# Building a nanobody against a VapC ribonuclease, one replacement at a time

The target is ribonuclease VapC from Candidatus Gottesmanbacteria, shown here as a sequence that may be one domain of the protein. VapC proteins are best known as the toxin halves of bacterial toxin–antitoxin pairs. Everything below, poses and outcomes alike, comes from a structure prediction model rather than an experiment, and real binding may differ.

The site is mostly helical. Target residues F11, L12, R13, D16, V19 and E23 lie on helical surface, as do R47, D48, V51, L52, K54, H55, L56, L59 and F60, while G14 and L43 sit in loops. It is a mixed surface: greasy side chains such as F11, L12, V51 and L59, with acidic and basic residues among them.

Target sequence: MFVDTNIFVDFLRGRDDAVSFFESHQTAVKTSVIVELELIDGLKSKRDIAVLQKHLFGLFDITIIQINDEISAKAESIFKDYRHSHGISINDSLIAATAISIGEPLITHNKKHFSFIRGFQSVNPY

The binder is a nanobody, a single antibody domain that reaches its target mainly through three loops, CDR1, CDR2 and CDR3. Residues in both chains are numbered sequentially along the sequences shown, not by an antibody scheme.

Starting nanobody: EVQLVESGGGVVQPGGSLRLSCVASRITYRLKLVAWYRQTPGNQRDWLATIFIEGLTFYADSVKGRFTVSRDNAKNTVYLQMNSLRPEDTALYYCRDFSRGYWGQGTLVTVSS

The model does not settle on a reliable placement for this starting nanobody, so its contacts cannot be described. It serves as the first running best.

## F52Y in CDR2

The first design replaces F52, in the binder's CDR2, with tyrosine. The aromatic ring stays and gains a polar hydroxyl. With the parent unplaced, we cannot say what F52 touches.

The prediction for F52Y lists its effect on binding as unfavorable, so F52 stays. The variant has no reliable pose either, and no contact explains the result. At most, the added polarity may be unwelcome.

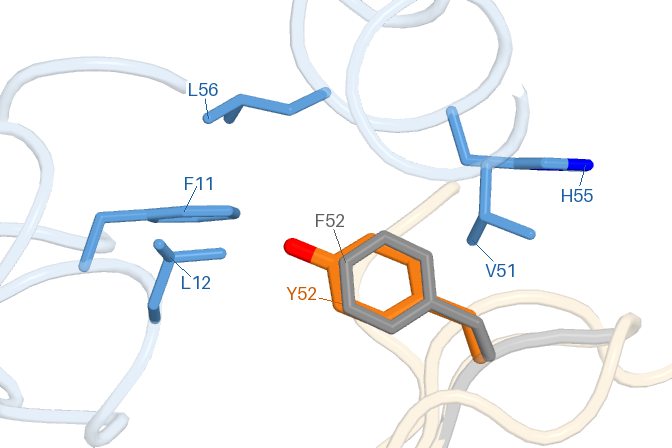
Close-up of F52Y, with the old side chain in gray, the new one in orange and target residues F11, L12, V51, H55 and L56 in blue. Dashes in these pictures mark polar contacts in a single prediction; only those that persist from model to model count as bonds in the text.

## F58I in CDR2

Still working from the starting nanobody, this design replaces F58, near the end of CDR2, with isoleucine. The side chain remains greasy but loses its aromatic ring. What F58 touches is again unknown.

Once the F58I variant is adopted, the binder is predicted to bind the target more loosely, and F58 is kept. The variant remains without a dependable placement. Loss of the flat aromatic ring is a possible reason, but there are no contacts to test it against.

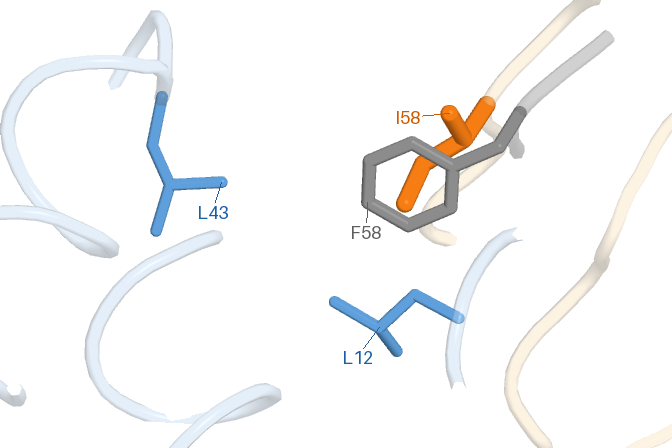
Close-up of F58I, with target residues L12 and L43.

## F98R in CDR3

This replacement puts arginine where the starting nanobody has F98, in CDR3. A greasy ring gives way to a long, positively charged chain, at a position whose surroundings are not yet defined.

Here's what F98R is expected to do to this binder: it lowers affinity. The starting nanobody remains the running best. No trustworthy pose appears, so the cause stays open, though trading a greasy side chain for a charged one is a drastic change.

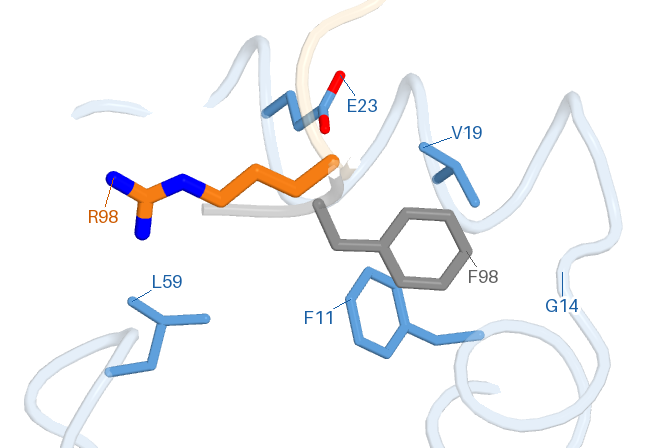
Close-up of F98R, with target residues F11, G14, V19, E23 and L59.

## L33H and I53K together

Two greasy residues of the starting nanobody change at once: L33 in CDR1 becomes histidine, and I53 in CDR2 becomes lysine. Neither has a known contact in the parent.

The double variant's predicted affinity for the target decreased, and both replacements are dropped. The complex is still not placed with any certainty. Both changes add polarity, which may be the trouble, but nothing here separates one from the other.

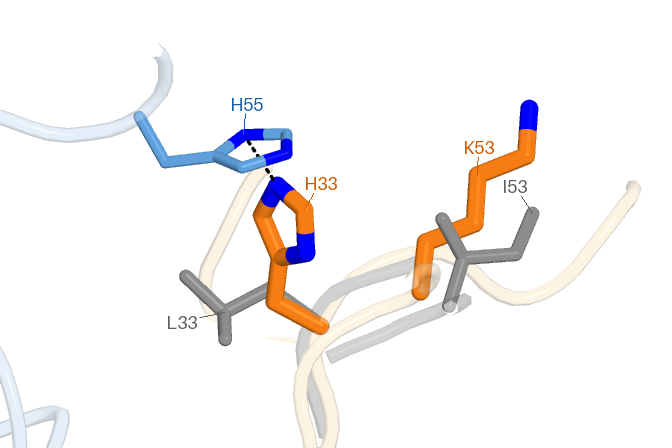
Close-up of L33H and I53K, with the old binder laid onto the new pose and target residue H55 shown.

## K32R in CDR1

Next, K32 in CDR1 of the starting nanobody becomes arginine. The positive charge is kept, while the end of the side chain becomes broader and able to form more hydrogen bonds. The contacts of K32 are unknown.

The prediction for K32R lists its effect on binding as favorable, and by a large margin. R32 is carried forward, and the model now gives the complex a confident pose. Oddly, R32 itself makes no lasting contact with the target, so the interface does not explain the gain.

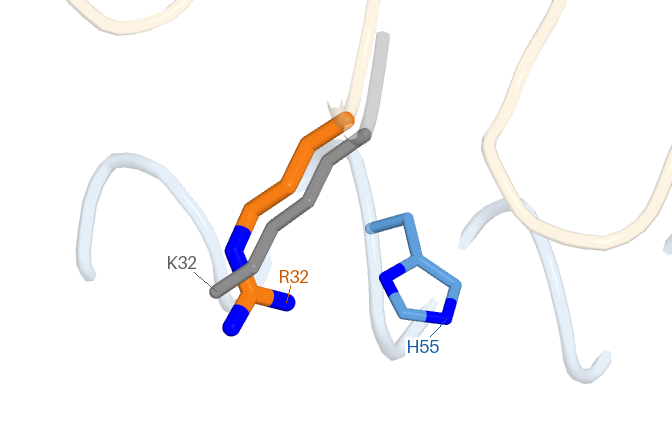
Close-up of K32R, with target residue H55.

## R32K and R96D together

From the R32 design, one replacement returns position 32 to lysine, and the other turns R96 in CDR3 into aspartate. R96 forms salt bridges with the target's D16 and E23 and rests against V19. R32 has no steady partner.

Once the R32K and R96D pair is adopted, the binder is predicted to bind the target much more loosely. The R32 design stays the running best, and the confident pose is gone. R32K alone simply restores the starting nanobody, already predicted to be far weaker, so it could account for the loss. An acidic residue facing D16 and E23 should repel, but its own share is not isolated.

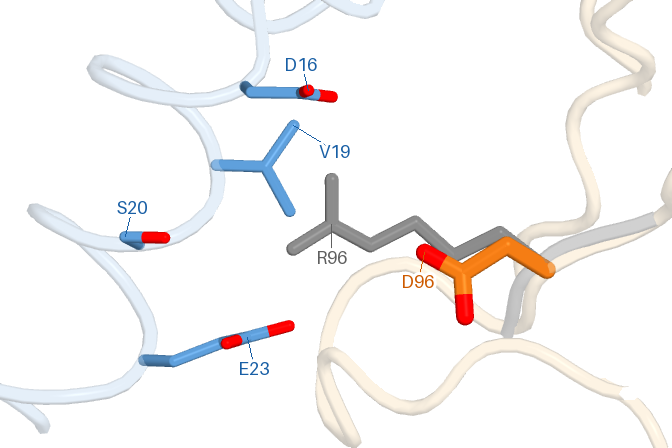
Close-up of R96D laid onto the earlier design's pose, with target residues D16, V19, S20 and E23.

## R32V and L33E together

Here two neighbors in CDR1 of the R32 design change: R32 becomes valine and L33 becomes glutamate. L33 nestles against F11 and L59 of the target, while R32 still lacks a steady contact.

Here's what the R32V and L33E pair is expected to do to this binder: it lowers affinity sharply. Neither replacement is kept, and the binding pose is no longer reliable. A negative charge beside F11 and L59 is a plausible cause, but the loss of arginine at 32 may matter as much.

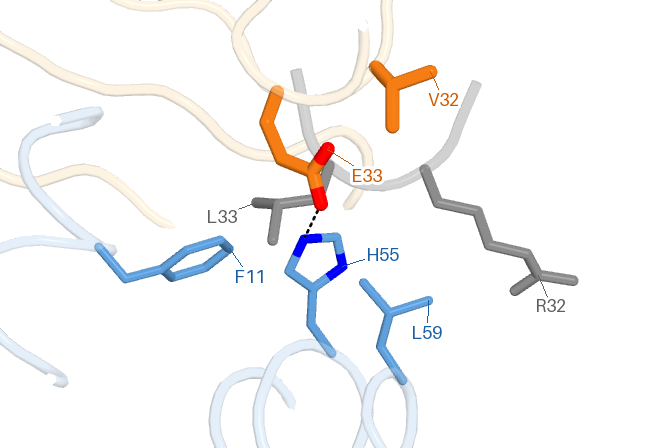
Close-up of R32V and L33E, with target residues F11, H55 and L59.

## L56K and R100Y together

This design changes the R32 parent in two loops. L56 in CDR2, which lies against the target's L43, D48 and V51, becomes lysine. R100 in CDR3, which makes only slight contact with E23, becomes tyrosine.

The double variant's predicted affinity for the target decreased greatly, so L56 and R100 stay. The model can no longer place the complex with confidence. Putting a charge where leucine met L43 and V51 is the likelier problem, given how little R100 touched, but the two effects are not separated.

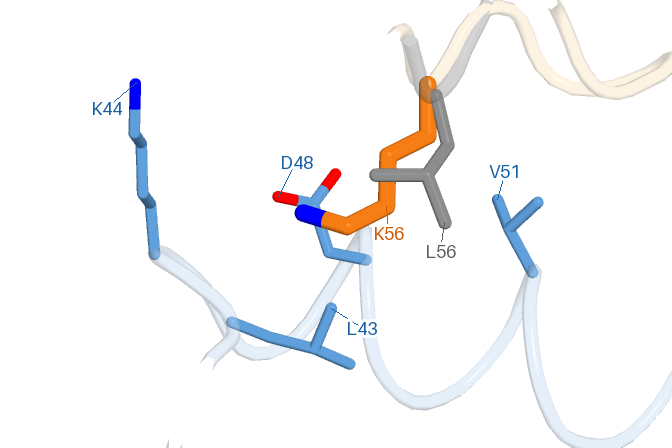
Close-up of L56K laid onto the earlier design's pose, with target residues L43, K44, D48 and V51.

## F98R with R32 in place

F98R returns, this time in the R32 design, where the surroundings of F98 are visible. The ring packs against F11, G14 and V19 of the target.

The prediction for F98R lists its effect on binding as strongly unfavorable, and F98 remains. The confident placement disappears. A charged chain is a poor substitute for a greasy one beside F11 and V19, which probably accounts for much of the loss.

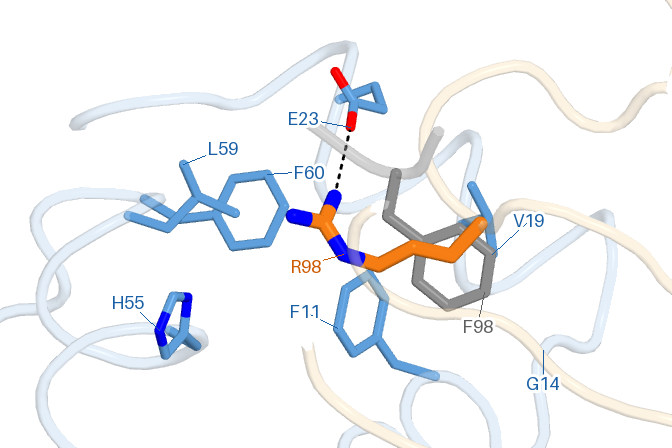
Close-up of F98R in the R32 design, with target residues F11, G14, V19, E23, H55, L59 and F60.

## F52L in CDR2

In the same R32 parent, F52 becomes leucine, which is smaller and not aromatic but still greasy. F52 reaches four target residues: L12, V51, H55 and L56.

Once the F52L variant is adopted, the binder is predicted to bind the target about as before. With no clear gain, F52 is retained in the running best. L52 keeps its packing on V51 and H55 but gives up L12 and L56. Staying greasy may be enough to hold the interface, even with a smaller side chain.

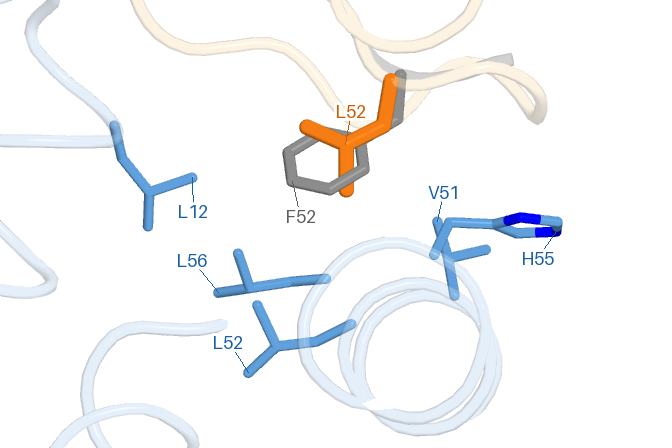
Close-up of F52L, with target residues L12, V51, L52, H55 and L56.

## S99T in CDR3

S99 in the R32 design becomes threonine, which keeps the hydroxyl and adds a methyl group. The backbone of S99 hydrogen-bonds to the target's Q26, and the residue also packs on L59.

Here's what S99T is expected to do to this binder: it raises affinity. T99 joins R32 in the running best. The contacts point the other way, since T99 only grazes Q26 and L59 in the new pose, so they do not explain the improvement.

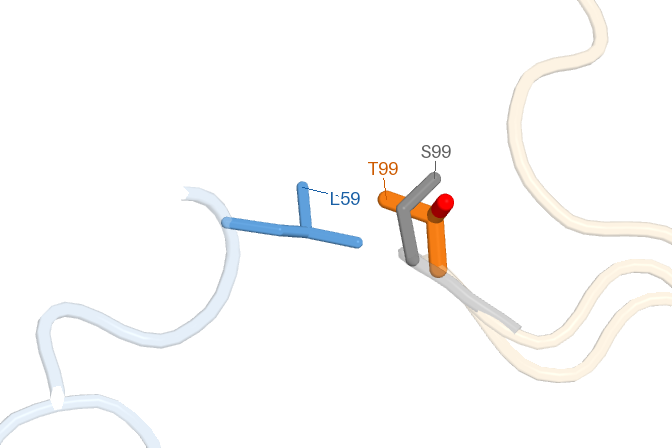
Close-up of S99T, with target residue L59.

## F98L in CDR3

With R32 and T99 in place, F98 now becomes leucine. The ring still packs on F11, G14 and V19, and the replacement is smaller but equally free of charge.

The F98L variant's predicted affinity for the target increased, and L98 is carried forward. L98 keeps F11 and G14 but lets go of V19, and the binder's W47 loses its packing on G14. Elsewhere, L56 gains L52 and T99 now packs on L59. The smaller side chain may let its neighbors settle better.

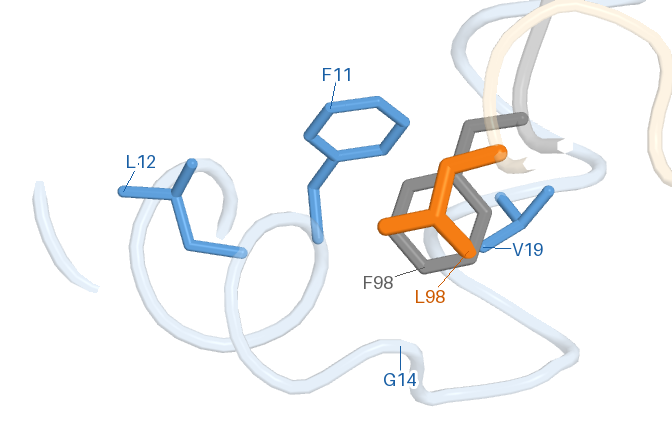
Close-up of F98L, with target residues F11, L12, G14 and V19.

## L56E in CDR2

The parent now carries R32, L98 and T99. Its L56 packs on L43, D48, V51 and L52 of the target, and this design replaces it with glutamate alone.

The prediction for L56E lists its effect on binding as strongly unfavorable, so leucine stays at 56. The dependable pose is lost. A negative charge suits neither the greasy L43, V51 and L52 nor the acidic D48, which offers a simple explanation.

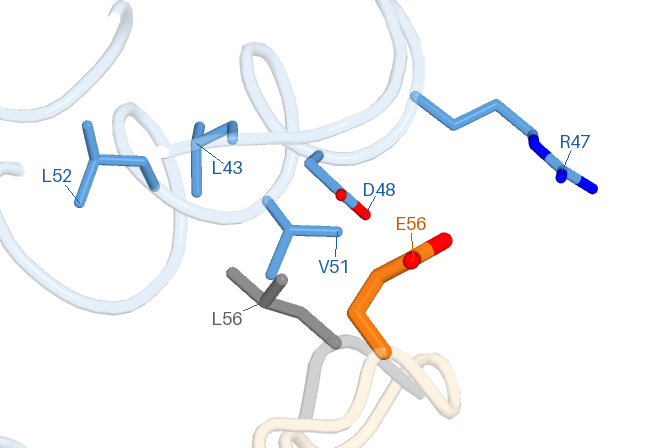
Close-up of L56E, with target residues L43, R47, D48, V51 and L52.

## G101V in CDR3

In the same parent, G101 becomes valine, adding a branched side chain where there was none. G101 makes only a glancing contact with the target's V19.

Once the G101V variant is adopted, the binder is predicted to bind the target more loosely, and G101 is kept. V101 brushes E23 instead of V19, and T99 loses its packing on L59. The added bulk may disturb the loop around it.

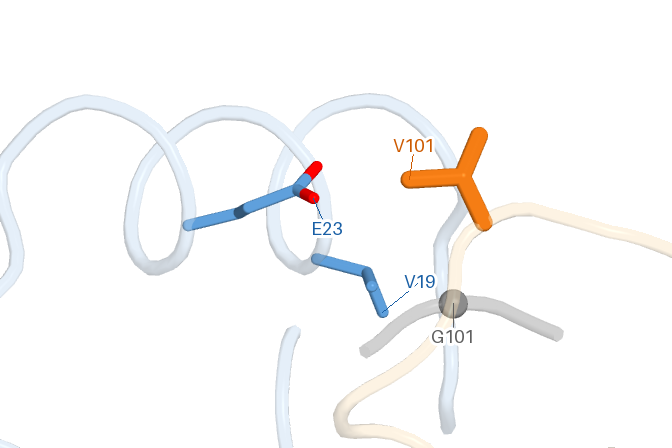
Close-up of G101V, with target residues V19 and E23.

## F52Y with R32, L98 and T99 in place

F52Y is now tried in the running best, where F52 packs on L12, V51, H55 and L56 of the target. As before, the change is a single added hydroxyl.

Here's what F52Y is expected to do to this binder: it lowers affinity by a wide margin. F52 stays, and the variant has no confident pose. A polar group among L12, V51 and L56 is a likely burden, consistent with the greasy F52L being tolerated.

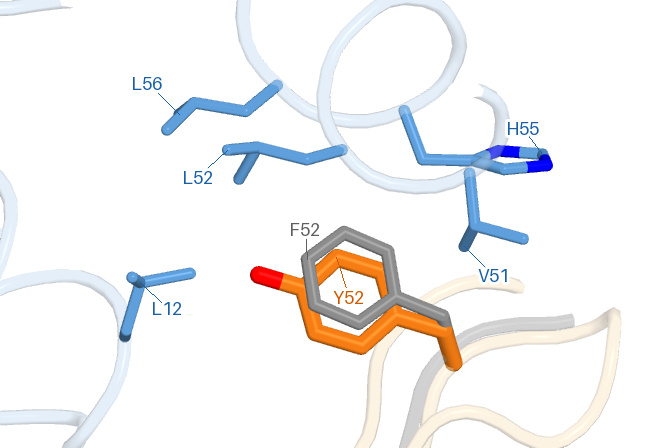
Close-up of F52Y in the later parent, with target residues L12, V51, L52, H55 and L56.

## R96P and L98Y together

Two CDR3 residues of the same parent change together. R96, which forms a salt bridge with D16 and packs on V19, becomes proline. L98, which sits against F11 and G14, becomes tyrosine.

The double variant's predicted affinity for the target decreased greatly, and neither replacement is kept. No reliable pose survives. Proline cannot supply the positive charge that pairs with D16, which probably hurts, though the larger, more polar tyrosine may contribute too.

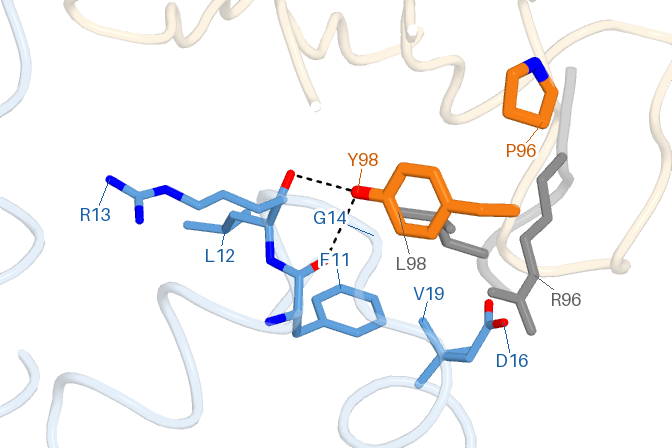
Close-up of R96P and L98Y, with target residues F11, L12, R13, G14, D16 and V19.

## L33I and F58Y together

This design makes two gentle changes to the running best. L33 in CDR1, packed on F11, becomes isoleucine. F58 in CDR2, packed on L12 and L43, becomes tyrosine.

The prediction for the L33I and F58Y pair lists its effect on binding as favorable, and both are carried forward. I33 still packs on F11. Y58 keeps L12 but loses L43, while the binder's E54 gains a hydrogen bond to the target's H55. That new bond may help, but the gain cannot be assigned to either replacement.

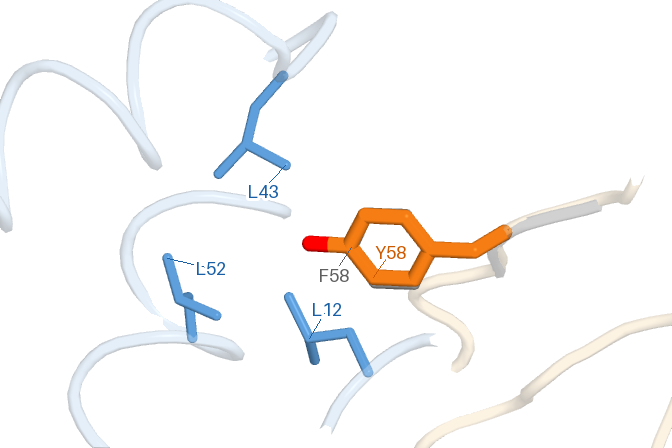
Close-up of F58Y, with target residues L12, L43 and L52.

## T50Q in CDR2

The parent now holds R32, I33, Y58, L98 and T99. Its T50, at the start of CDR2, uses its side chain to hydrogen-bond to the backbone of the target's L12. Glutamine is also polar, but longer.

Once the T50Q variant is adopted, the binder is predicted to bind the target far more loosely, so T50 remains. The model no longer finds a confident placement. Since polarity is preserved, the extra length is the more likely fault.

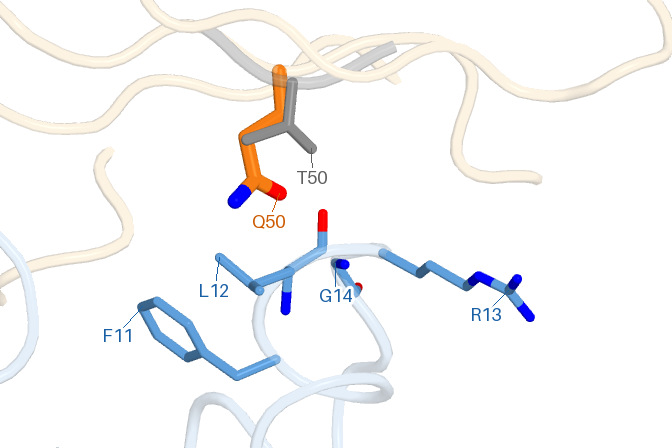
Close-up of T50Q, with target residues F11, L12, R13 and G14.

## Y58I and L98F together

From the same parent, Y58 becomes isoleucine and L98 returns to phenylalanine. Y58 packs on L12, and L98 packs on F11 and G14.

Here's what the Y58I and L98F pair is expected to do to this binder: it lowers affinity. Y58 and L98 therefore stay. Yet I58 still packs on L12, and F98 regains V19. I33 adds L59, and the backbone of T99 bonds to Q26, though T99 stops packing on L59. On balance the contacts do not explain the loss, and the two changes cannot be told apart.

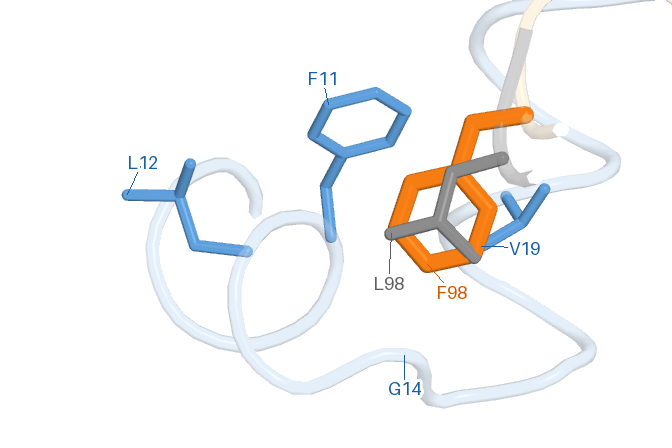
Close-up of L98F, with target residues F11, L12, G14 and V19.

## The best design overall

The best design is the one that carries K32R, L33I, F58Y, F98L and S99T. It is predicted to bind far better than the starting nanobody, with a confident interface.

Final nanobody: EVQLVESGGGVVQPGGSLRLSCVASRITYRLRIVAWYRQTPGNQRDWLATIFIEGLTYYADSVKGRFTVSRDNAKNTVYLQMNSLRPEDTALYYCRDLTRGYWGQGTLVTVSS

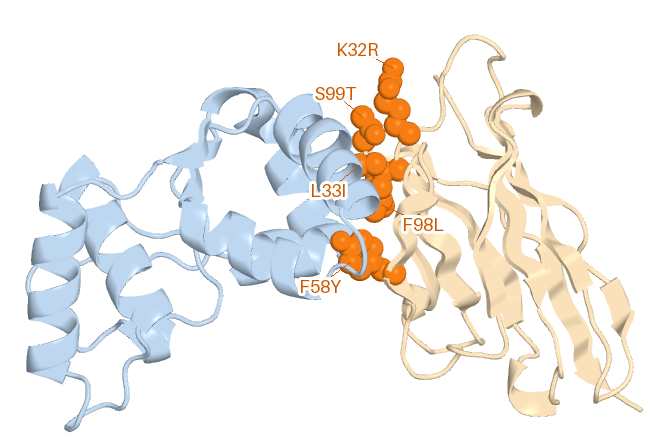
The whole final complex, with the target in pale blue, the binder in pale orange and the side chains that differ from the start as orange spheres.

## What this target wants from a binder

The predictions favor a greasy core supported by a few well-placed polar contacts. In CDR2, F52 covers L12, V51, H55 and L56. Leucine is tolerated there, but tyrosine is disfavored in both parents tried. L56 fills the space by L43, D48, V51 and L52 and should stay greasy: glutamate fails alone, and lysine fails alongside another change.

In CDR3, position 98 meets F11 and G14. Leucine is favored over phenylalanine in the direct comparison, and arginine is disfavored twice. Position 33 in CDR1 also faces F11, where leucine and isoleucine both fit. Histidine and glutamate appear only in losing pairs, so the case against them is less certain.

The polar contacts are more specific. R96 pairs with D16, and both designs that remove its positive charge lose badly, though each carries a second change. T50 reaches the backbone of L12, and the longer glutamine is disfavored. E54 was never varied, but in the final pose it forms a salt bridge with the target's K54 and a hydrogen bond to H55, which makes it worth keeping.

Some preferences are useful without being understood. Arginine is strongly favored over lysine at 32 despite having no steady contact, and threonine over serine at 99 despite weaker contacts when it was introduced. At 58, an aromatic residue looks preferable to isoleucine, although the choice between tyrosine and phenylalanine is not isolated. Valine at G101 is best avoided.

For the next design, the predictions favor keeping charge away from the greasy contacts, keeping R96 opposite D16, and not judging a replacement by its number of contacts alone.